Target, pseudouridine synthase from Gammaproteobacteria: MSDDSRQVHRVADSLLNIEIELRRLELWQEDRPAPEAFQSTQPFCIDTMTFPQWLQFVFLERMAMMVEAGEPLPSISGIAPMVEEHFRGLPQSGRQLQAALEEMDRLLTGEGQ

Starting antibody Fv, numbered sequentially along each chain: VH: EVQLVESGGGLVQPGGSLRLSCAASGFTFSDYVMHWVRQAPGKGLEWVASIYPYDGSAYYADSVKGRFTISADTSKNTAYLQMNSLRAEDTAVYYCARSRLFSIAYWGQGTLVTVSS VL: DIQMTQSPSSLSASVGDRVTITCRASQRNMSILGLAWYQQKPGKAPKLLIYSASKLQSGVPSRFSGSRSGTDFTLTISSLQPEDFATYYCQQRQQNAPLTFGQGTKVEIK

This is the structural model for those sequences.
């Protein structure tokens, strides 16, 4: 069994980077989605939120809480492809955000050991 | 209880060297980022260097890059700051500090380094 | 290079006063998760008060609070006590461990 505490500092650094990129891309919003949006049963809350909203209000919040509490990190994947899809066809580059989420996907799946 | 104890400070002439030590206890040493933060007399806090003991990655403030080296010995639960080519502006109390994750929750008591002729 | 500018550099206030210290970031695209406030009394190491911009560290009195508005990060002491005489520092953290501290705010009790 891997010692999850040994990777937690890289996960924490990645959370900071994801927030920084969301703010740089002007995708960080001050107003929280309505409580009903958080009741989705779909992956990434795709029926009730945009992907940047899911990153900010679901993923970052949950991960920061788990990391601060010292709880085991969840296994989750497929985050980076969702960013790539969000920026498809847009003039704004999401490349740095995508790179941050590729690193997060790697950390959370154990790939790149 | 988490404890951080610095040692190795003292008086040194410009151009000299010192090695600071930070003996850590009360936690799994390799699991946490360790920092050195300094404070010149009457001045504010200045970050100096950090190390991730698990993989040995080290980061430095521009003001010390090339002159200072941070290291860690996980078998001794000790972080080190090797300070070479010391200058008068390096005079400060040097604190050893440990992040939990995003912030510094634990600080040592500090060790004074004086660089003077 | 990211700078954190604190204001005021010093202040005097009476016991019971509401005190506000502001730290302004030189860049608006900084993580709030990496924002912290520290208290330092003379001859002592700094003590963490607030982490992640607004979360109260365990053991810190509830009269301390932190908030954010735009690039301004604020520490508030709702009712100043004699033991709050100290210097206060804001701090931000970036990925890969760079830390930047504000220059400090000295709080003096009249």
């Amino acid at each position: 069994m891997s010692d999850d505490s040994r990777q937690v500092h890289r996960v924490a650094d990645s959370l900071l980077n994801i927030e920084i990129e969301l703010r740089r891309l002007e995708l960080w919003q001050e107003d929280r989605p309505a409580p009903e949006a958080f009741q989705s049963t779909q992956p990434f809350c795709i029926d009730t939120m945009t992907f940047p909203q899911w990153l900010q209000f679901v993923f970052l919040e949950r991960m920061a809480m788990m990391v601060e509490a010292g709880e085991p990190l969840p296994s989750i994947s497929g985050i980076a492809p969702m960013v790539e899809e969000h920026f498809r066809g847009l003039p704004q580059s999401g490349r740095q955000l995508q790179a941050a989420l590729e690193e997060m996907d790697r950390l959370l799946t154990g790939e790149g050991q | 209880e988490v404890q951080l104890v610095e040692s190795g400070g003292g008086l040194v002439q410009p151009g000299g060297s010192l090695r600071l030590s930070c003996a850590a206890s009360g936690f799994t040493f390799s699991d946490y980022v360790m920092h050195w933060v300094r404070q010149a007399p009457g001045k504010g806090l200045e970050w100096v260097a950090s190390i991730y003991p698990y993989d040995g990655s080290a980061y430095y403030a521009d003001s010390v890059k090339g002159r200072f080296t941070i290291s860690a010995d996980t078998s001794k639960n000790t972080a080190y700051l090797q300070m070479n080519s010391l200058r008068a502006e390096d005079t400060a109390v040097y604190y050893c500090a440990r992040s939990r994750l995003f912030s510094i929750a634990y600080w040592g008591q500090g060790t004074l380094v004086t660089v003077s002729s | 290079d990211i700078q954190m500018t604190q204001s005021p550099s010093s202040l005097s206030a009476s016991v019971g006063d509401r005190v506000t210290i502001t730290c302004r970031a030189s860049q608006r695209n900084m993580s709030i998760l990496g924002l912290a406030w520290y208290q330092q009394k003379p001859g002592k190491a700094p003590k963490l008060l607030i982490y992640s911009a607004s979360k109260l560290q365990s053991g810190v009195p509830s009269r301390f609070s932190g908030s954010r508005s735009g690039t301004d990060f604020t520490l508030t002491i709702s009712s100043l006590q004699p033991e709050d005489f100290a210097t206060y520092y804001c701090q931000q953290r970036q990925q890969n461990a760079p830390l930047t501290f504000g220059q400090g705010t000295k709080v003096e009790i009249k």

All structures and changes in binding were computed, not measured.

## Candidate 1

When introduced into the starting binder, VH D55W was predicted to impair binding. In CDR-H2, D55 had formed a salt bridge with target R10, and the variant could not be placed reliably. Trading a small acid for a bulky, neutral ring probably cost that pairing.

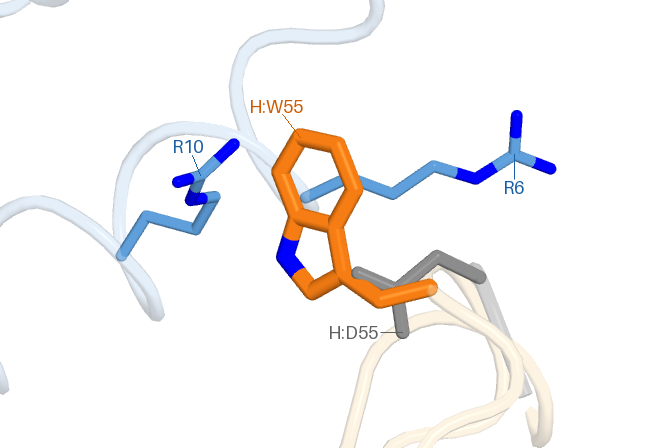
VH D55W near target R6 and R10, with the old side chain gray, the new one orange and target residues blue. Dashes in these pictures mark polar contacts in a single prediction; the text counts only contacts that most of the models share.

## Candidate 2

Binding was assessed for VH Y52D/L101H/F102Y with VL R93S; the variant was predicted to bind far less strongly than the template, still the starting design. VH Y52 and VL R93 had made polar contacts with target D13. In CDR-H3, L101 had rested against target V8 and V67, and F102 against A12, L16 and E68. No dependable pose emerged. Adding polarity over this largely hydrophobic patch may have hurt, but no replacement was tested alone.

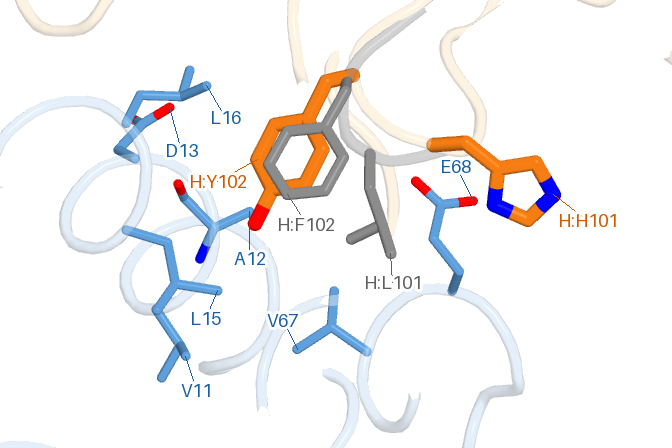
VH F102Y/L101H, laid onto the earlier pose, near target A12, L15, L16, V67 and E68.

## Candidate 3

VL R28M — predicted call: no real difference. Both side chains only grazed target R23, suggesting that this CDR-L1 position contributed little. The template was kept.

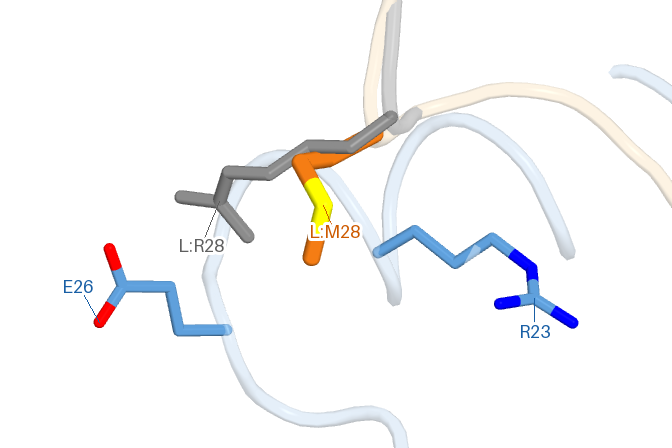
VL R28M near target R23 and E26.

## Candidate 4

Introduced together, VH L101I and VL N29D/S31N/N96R were predicted to improve binding greatly. VL R96, in CDR-L3, formed a salt bridge with target D13, which the asparagine had hardly reached, while VL R93 lost its own bridge to that acid. VL D29 paired with target R23. VL N31 hydrogen-bonded to the backbone of target L16, where serine had bonded to E19. VH I101 kept the contacts with target V8 and V67 and added E68.

Better charge matching was a plausible explanation, although the credit could not be divided. This candidate became the template.

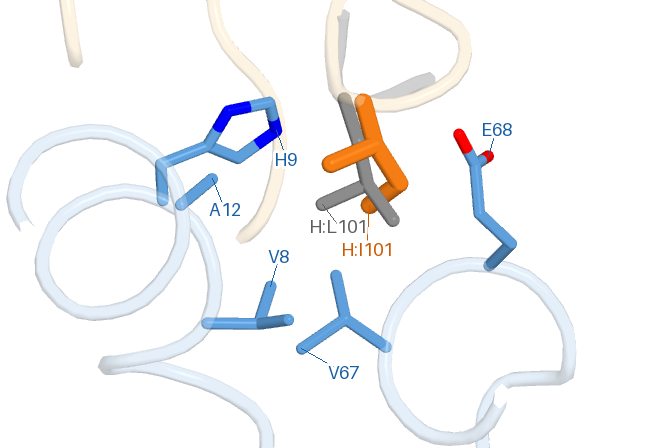
VH L101I near target V8, H9, A12, V67 and E68.

## Candidate 5

For the VL R96G variant, the assessment predicted much weaker binding than for the template. Glycine lost the packing and salt bridge with target D13, and the return of the VL R93 bridge did not compensate. This lone replacement supported a real role for the arginine, though glycine may also have loosened the loop.

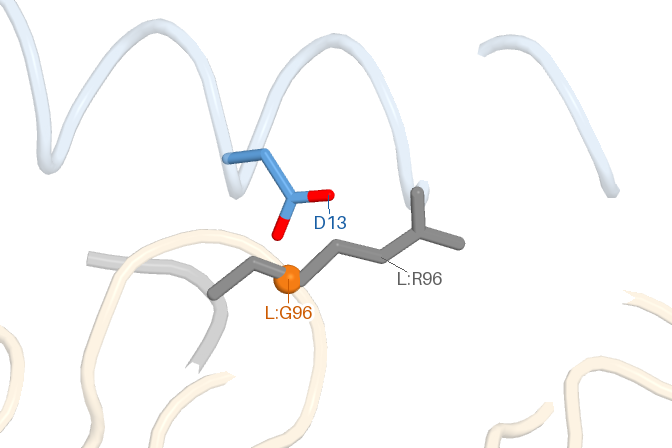
VL R96G near target D13.

## Candidate 6

VH Y52L/F102P with VL I32L/R93N — predicted call: far worse. VH Y52 had contacted target R6 and H9, and VH F102 had covered A12, L16 and E68. VL I32 had bonded to target E19 through its backbone, while VL R93 was only marginally engaged. The variant's pose was uncertain. Proline could have removed aromatic packing and distorted CDR-H3, but it was only one suspect.

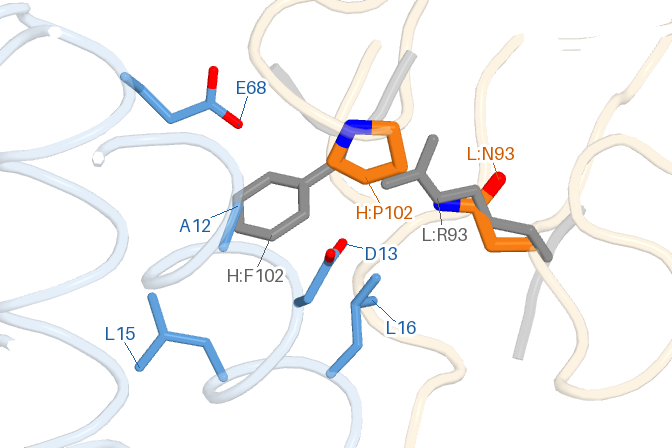
VH F102P and VL R93N, laid onto the earlier pose, near target A12, D13, L16 and E68.

## Candidate 7

In this binder, VH Y32H with VL R28Y/I32R/R96G was predicted to impair binding severely. VL Y28 gained packing on target R24, VL R32 kept the backbone bond to E19, and VH H32 lost a faint contact with H9. VL G96 again gave up target D13. Since R96G alone had been very costly, the other replacements could not be judged.

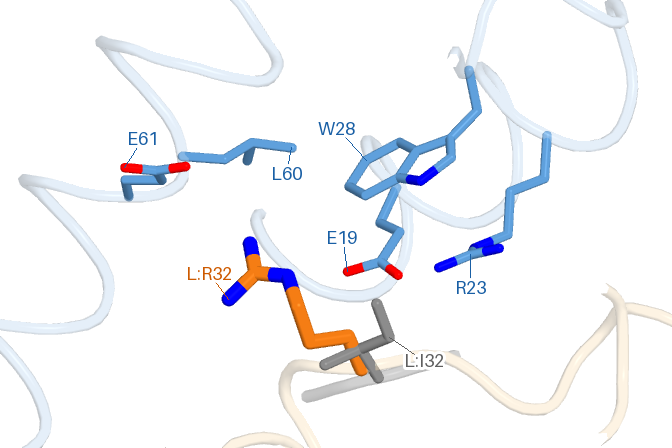
VL I32R near target E19, R23, W28, L60 and E61.

## Candidate 8

Binding was next assessed for VL N31H; the variant was expected to bind far less strongly than the template. Asparagine had packed against target L16 and E19 and bonded to the L16 backbone. Histidine retained only the E19 packing, and contacts shifted in VH too. The ring probably fitted poorly in a spot suited to a small hydrogen-bonding group.

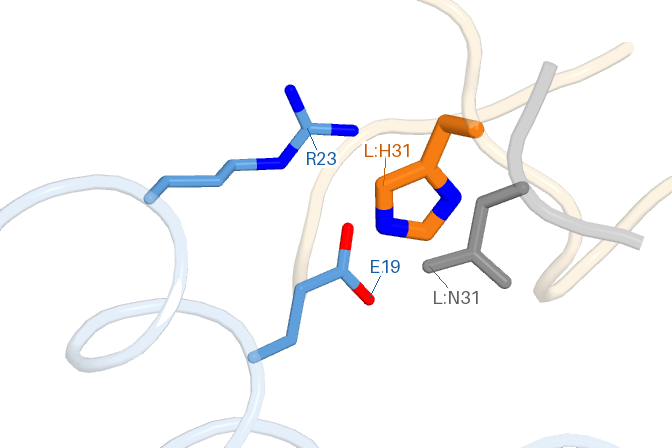
VL N31H, with the old binder laid onto the new pose, near target E19 and R23.

## Candidate 9

VH R100E with VL R28H/N31K/I32L — predicted call: far worse. VH R100 had formed a salt bridge with target E68, so glutamate threatened repulsion, while lysine put a long side chain at VL 31, beside target L16. With no trustworthy pose and several replacements at once, both explanations remained tentative.

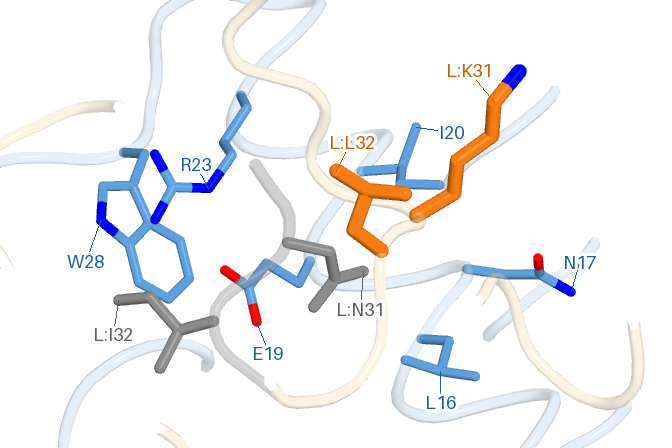
VL N31K/I32L, laid onto the earlier pose, near target L16, E19, I20 and R23.

## Candidate 10

When introduced into the template, VH S30L/S57D and VL N31S/Y51N were predicted to improve binding. VL S31, the starting residue, regained its hydrogen bond to target E19 and kept the packing on L16 and E19. VL N51, in the framework, gave up the tyrosine's contact with target E68. VH L30 only brushed target S5, and VH D57 made no lasting contact.

Elsewhere, VH D31 bonded to target S5, and VH R100 lost its bridge to E68 but gained a backbone bond to H9. These mixed changes did not clearly explain the gain. The whole set was carried forward as the template.

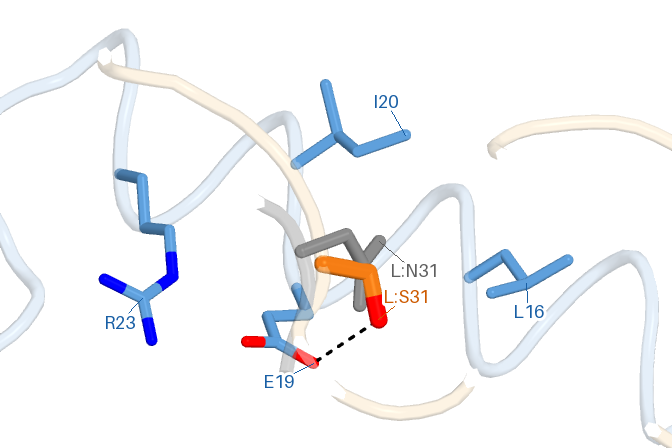
VL N31S near target L16, E19, I20 and R23.

## Candidate 11

The variant assessed next carried VH F102R and VL L33W/Q94L/R96W; its predicted binding fell far below the template's. VH F102 and VL L33 had together covered target A12, L15, L16 and A64, and VL R96 had paired with D13. No pose could be assigned with confidence. Charge on the hydrophobic patch, crowding by tryptophan and the loss of the arginine were all possible causes.

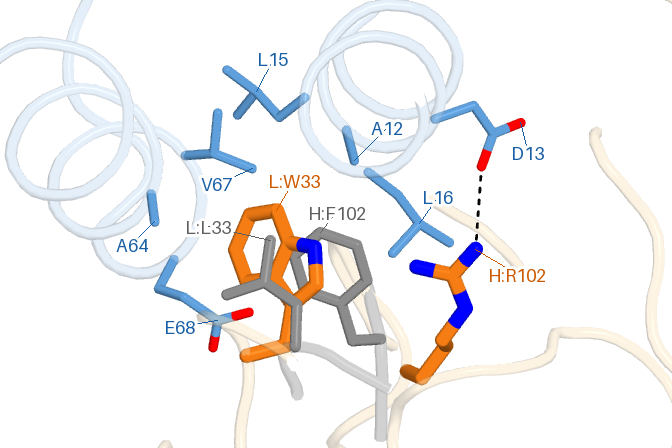
VL L33W and VH F102R near target A12, L15, L16, A64, V67 and E68.

## Candidate 12

VH L30N/Y52N with VL M30S/L33V — predicted call: far worse. The binder shifted on the target. VL V33 lay against target E19 and I20, whereas leucine had reached L15, L16 and A64, and VL S30 touched R23 without the former backbone bond. Both new VH asparagines bonded to target H9, which apparently did not offset the disturbed packing.

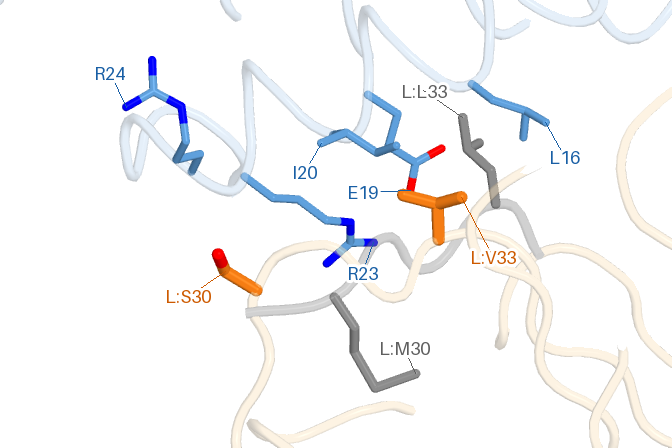
VL L33V/M30S, with the old binder laid onto the new pose, near target L16, E19, I20, R23 and R24.

## Candidate 13

Placed in this binder, VH Y52F/I101Y and VL L33H/Q95L were predicted to weaken binding sharply. VH Y101 gained target H9 and A12 but left V8 and E68, and VH F52 lost H9. VL H33 kept target A64 but not L15 or L16, while VL L95 lay against the charged D13. Poorer hydrophobic matching may have contributed, though no single cause was isolated.

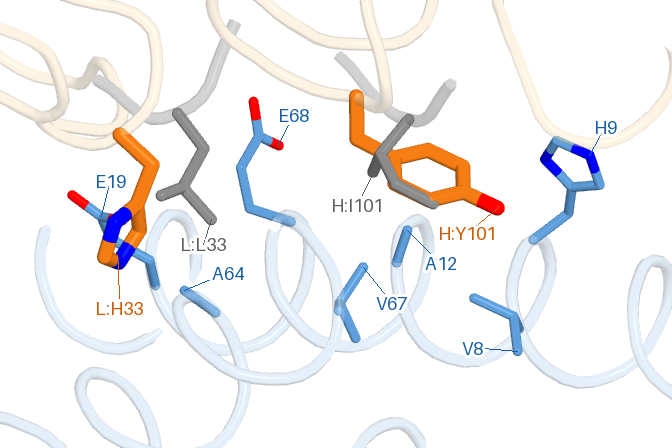
VH I101Y and VL L33H near target V8, H9, A12, A64, V67 and E68.

## Candidate 14

Binding was assessed for VL I32D alone; the variant was predicted to bind more strongly than the template. Aspartate kept the backbone bond to target E19 and added a salt bridge with R23, while VL R93 regained its bridge to target D13. The new pairing with R23 probably outweighed the nearby negative charge of E19. This candidate became the template.

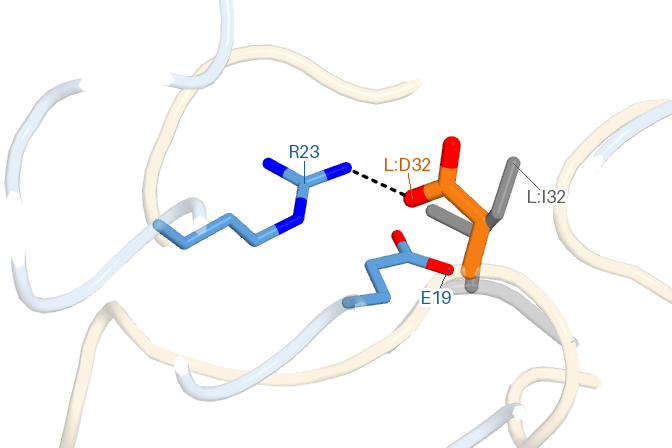
VL I32D near target E19 and R23.

## Candidate 15

VH D57S with VL D29N/D32T/R96N — predicted call: worse. VL T32 hydrogen-bonded to target E19 and R23, and VL N96 bonded to D13 through its backbone, but the salt bridges at both positions were gone. VL N29 kept target R24 and lost R23, while VH S57 only skimmed R10. Neutral groups seemed to be weaker substitutes here, even though the bridge from VH D55 to target R10 returned.

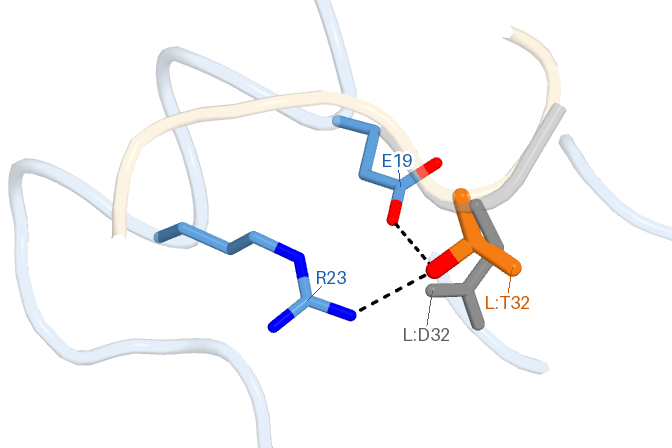
VL D32T near target E19 and R23.

## Candidate 16

When introduced together, VH L30S/R100D and VL A53I/R96N were predicted to impair binding. VH R100 had bonded to target H9 and to the backbone of V67 and E68, near the end of a helix; aspartate held none of these contacts. VL N96 lost the bridge to target D13, while VH S30 and VL I53 made no stable contact. Either lost arginine could have explained the decline.

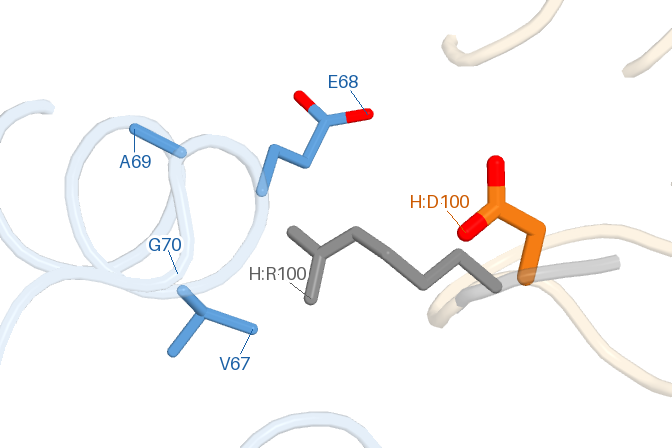
VH R100D near target V67, E68, A69 and G70.

## What the predictions favored

Candidate 14 was the best overall, with a confidently modelled interface and much stronger predicted binding than the start. It carried VH S30L/S57D/L101I and VL N29D/I32D/Y51N/N96R.

Final sequence: VH: EVQLVESGGGLVQPGGSLRLSCAASGFTFLDYVMHWVRQAPGKGLEWVASIYPYDGDAYYADSVKGRFTISADTSKNTAYLQMNSLRAEDTAVYYCARSRIFSIAYWGQGTLVTVSS VL: DIQMTQSPSSLSASVGDRVTITCRASQRDMSDLGLAWYQQKPGKAPKLLINSASKLQSGVPSRFSGSRSGTDFTLTISSLQPEDFATYYCQQRQQRAPLTFGQGTKVEIK

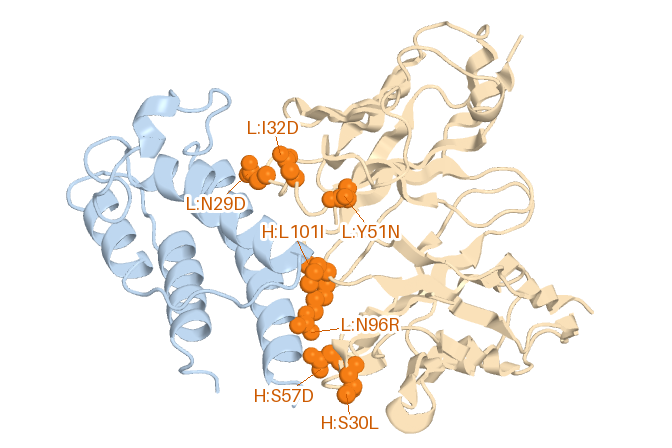
The whole final complex, with the target pale blue, the binder pale orange and side chains that differ from the start as orange spheres.

The predictions favored matched charges around a hydrophobic center. Single replacements gave the clearest evidence: arginine at VL 96 for target D13, aspartate at VL 32 for target R23, and a small polar residue at VL 31, beside target L16 and E19. Serine and asparagine both served there, whereas histidine did not.

Evidence from combined replacements was less direct. It favored nonpolar side chains at VH I101, VH F102 and VL L33 over target V8, V67, A12, L16 and A64. It also favored keeping VH Y52 against target H9, VH R100 by target V67 and E68, and VL D29 by target R23 and R24.

The changes to avoid, on these predictions, were removing the charges facing target D13 and R23, enlarging VL 31 beyond asparagine, placing tryptophan at VH 55 and, more tentatively, putting an acid at VH 100 or polar or oversized groups on the hydrophobic center.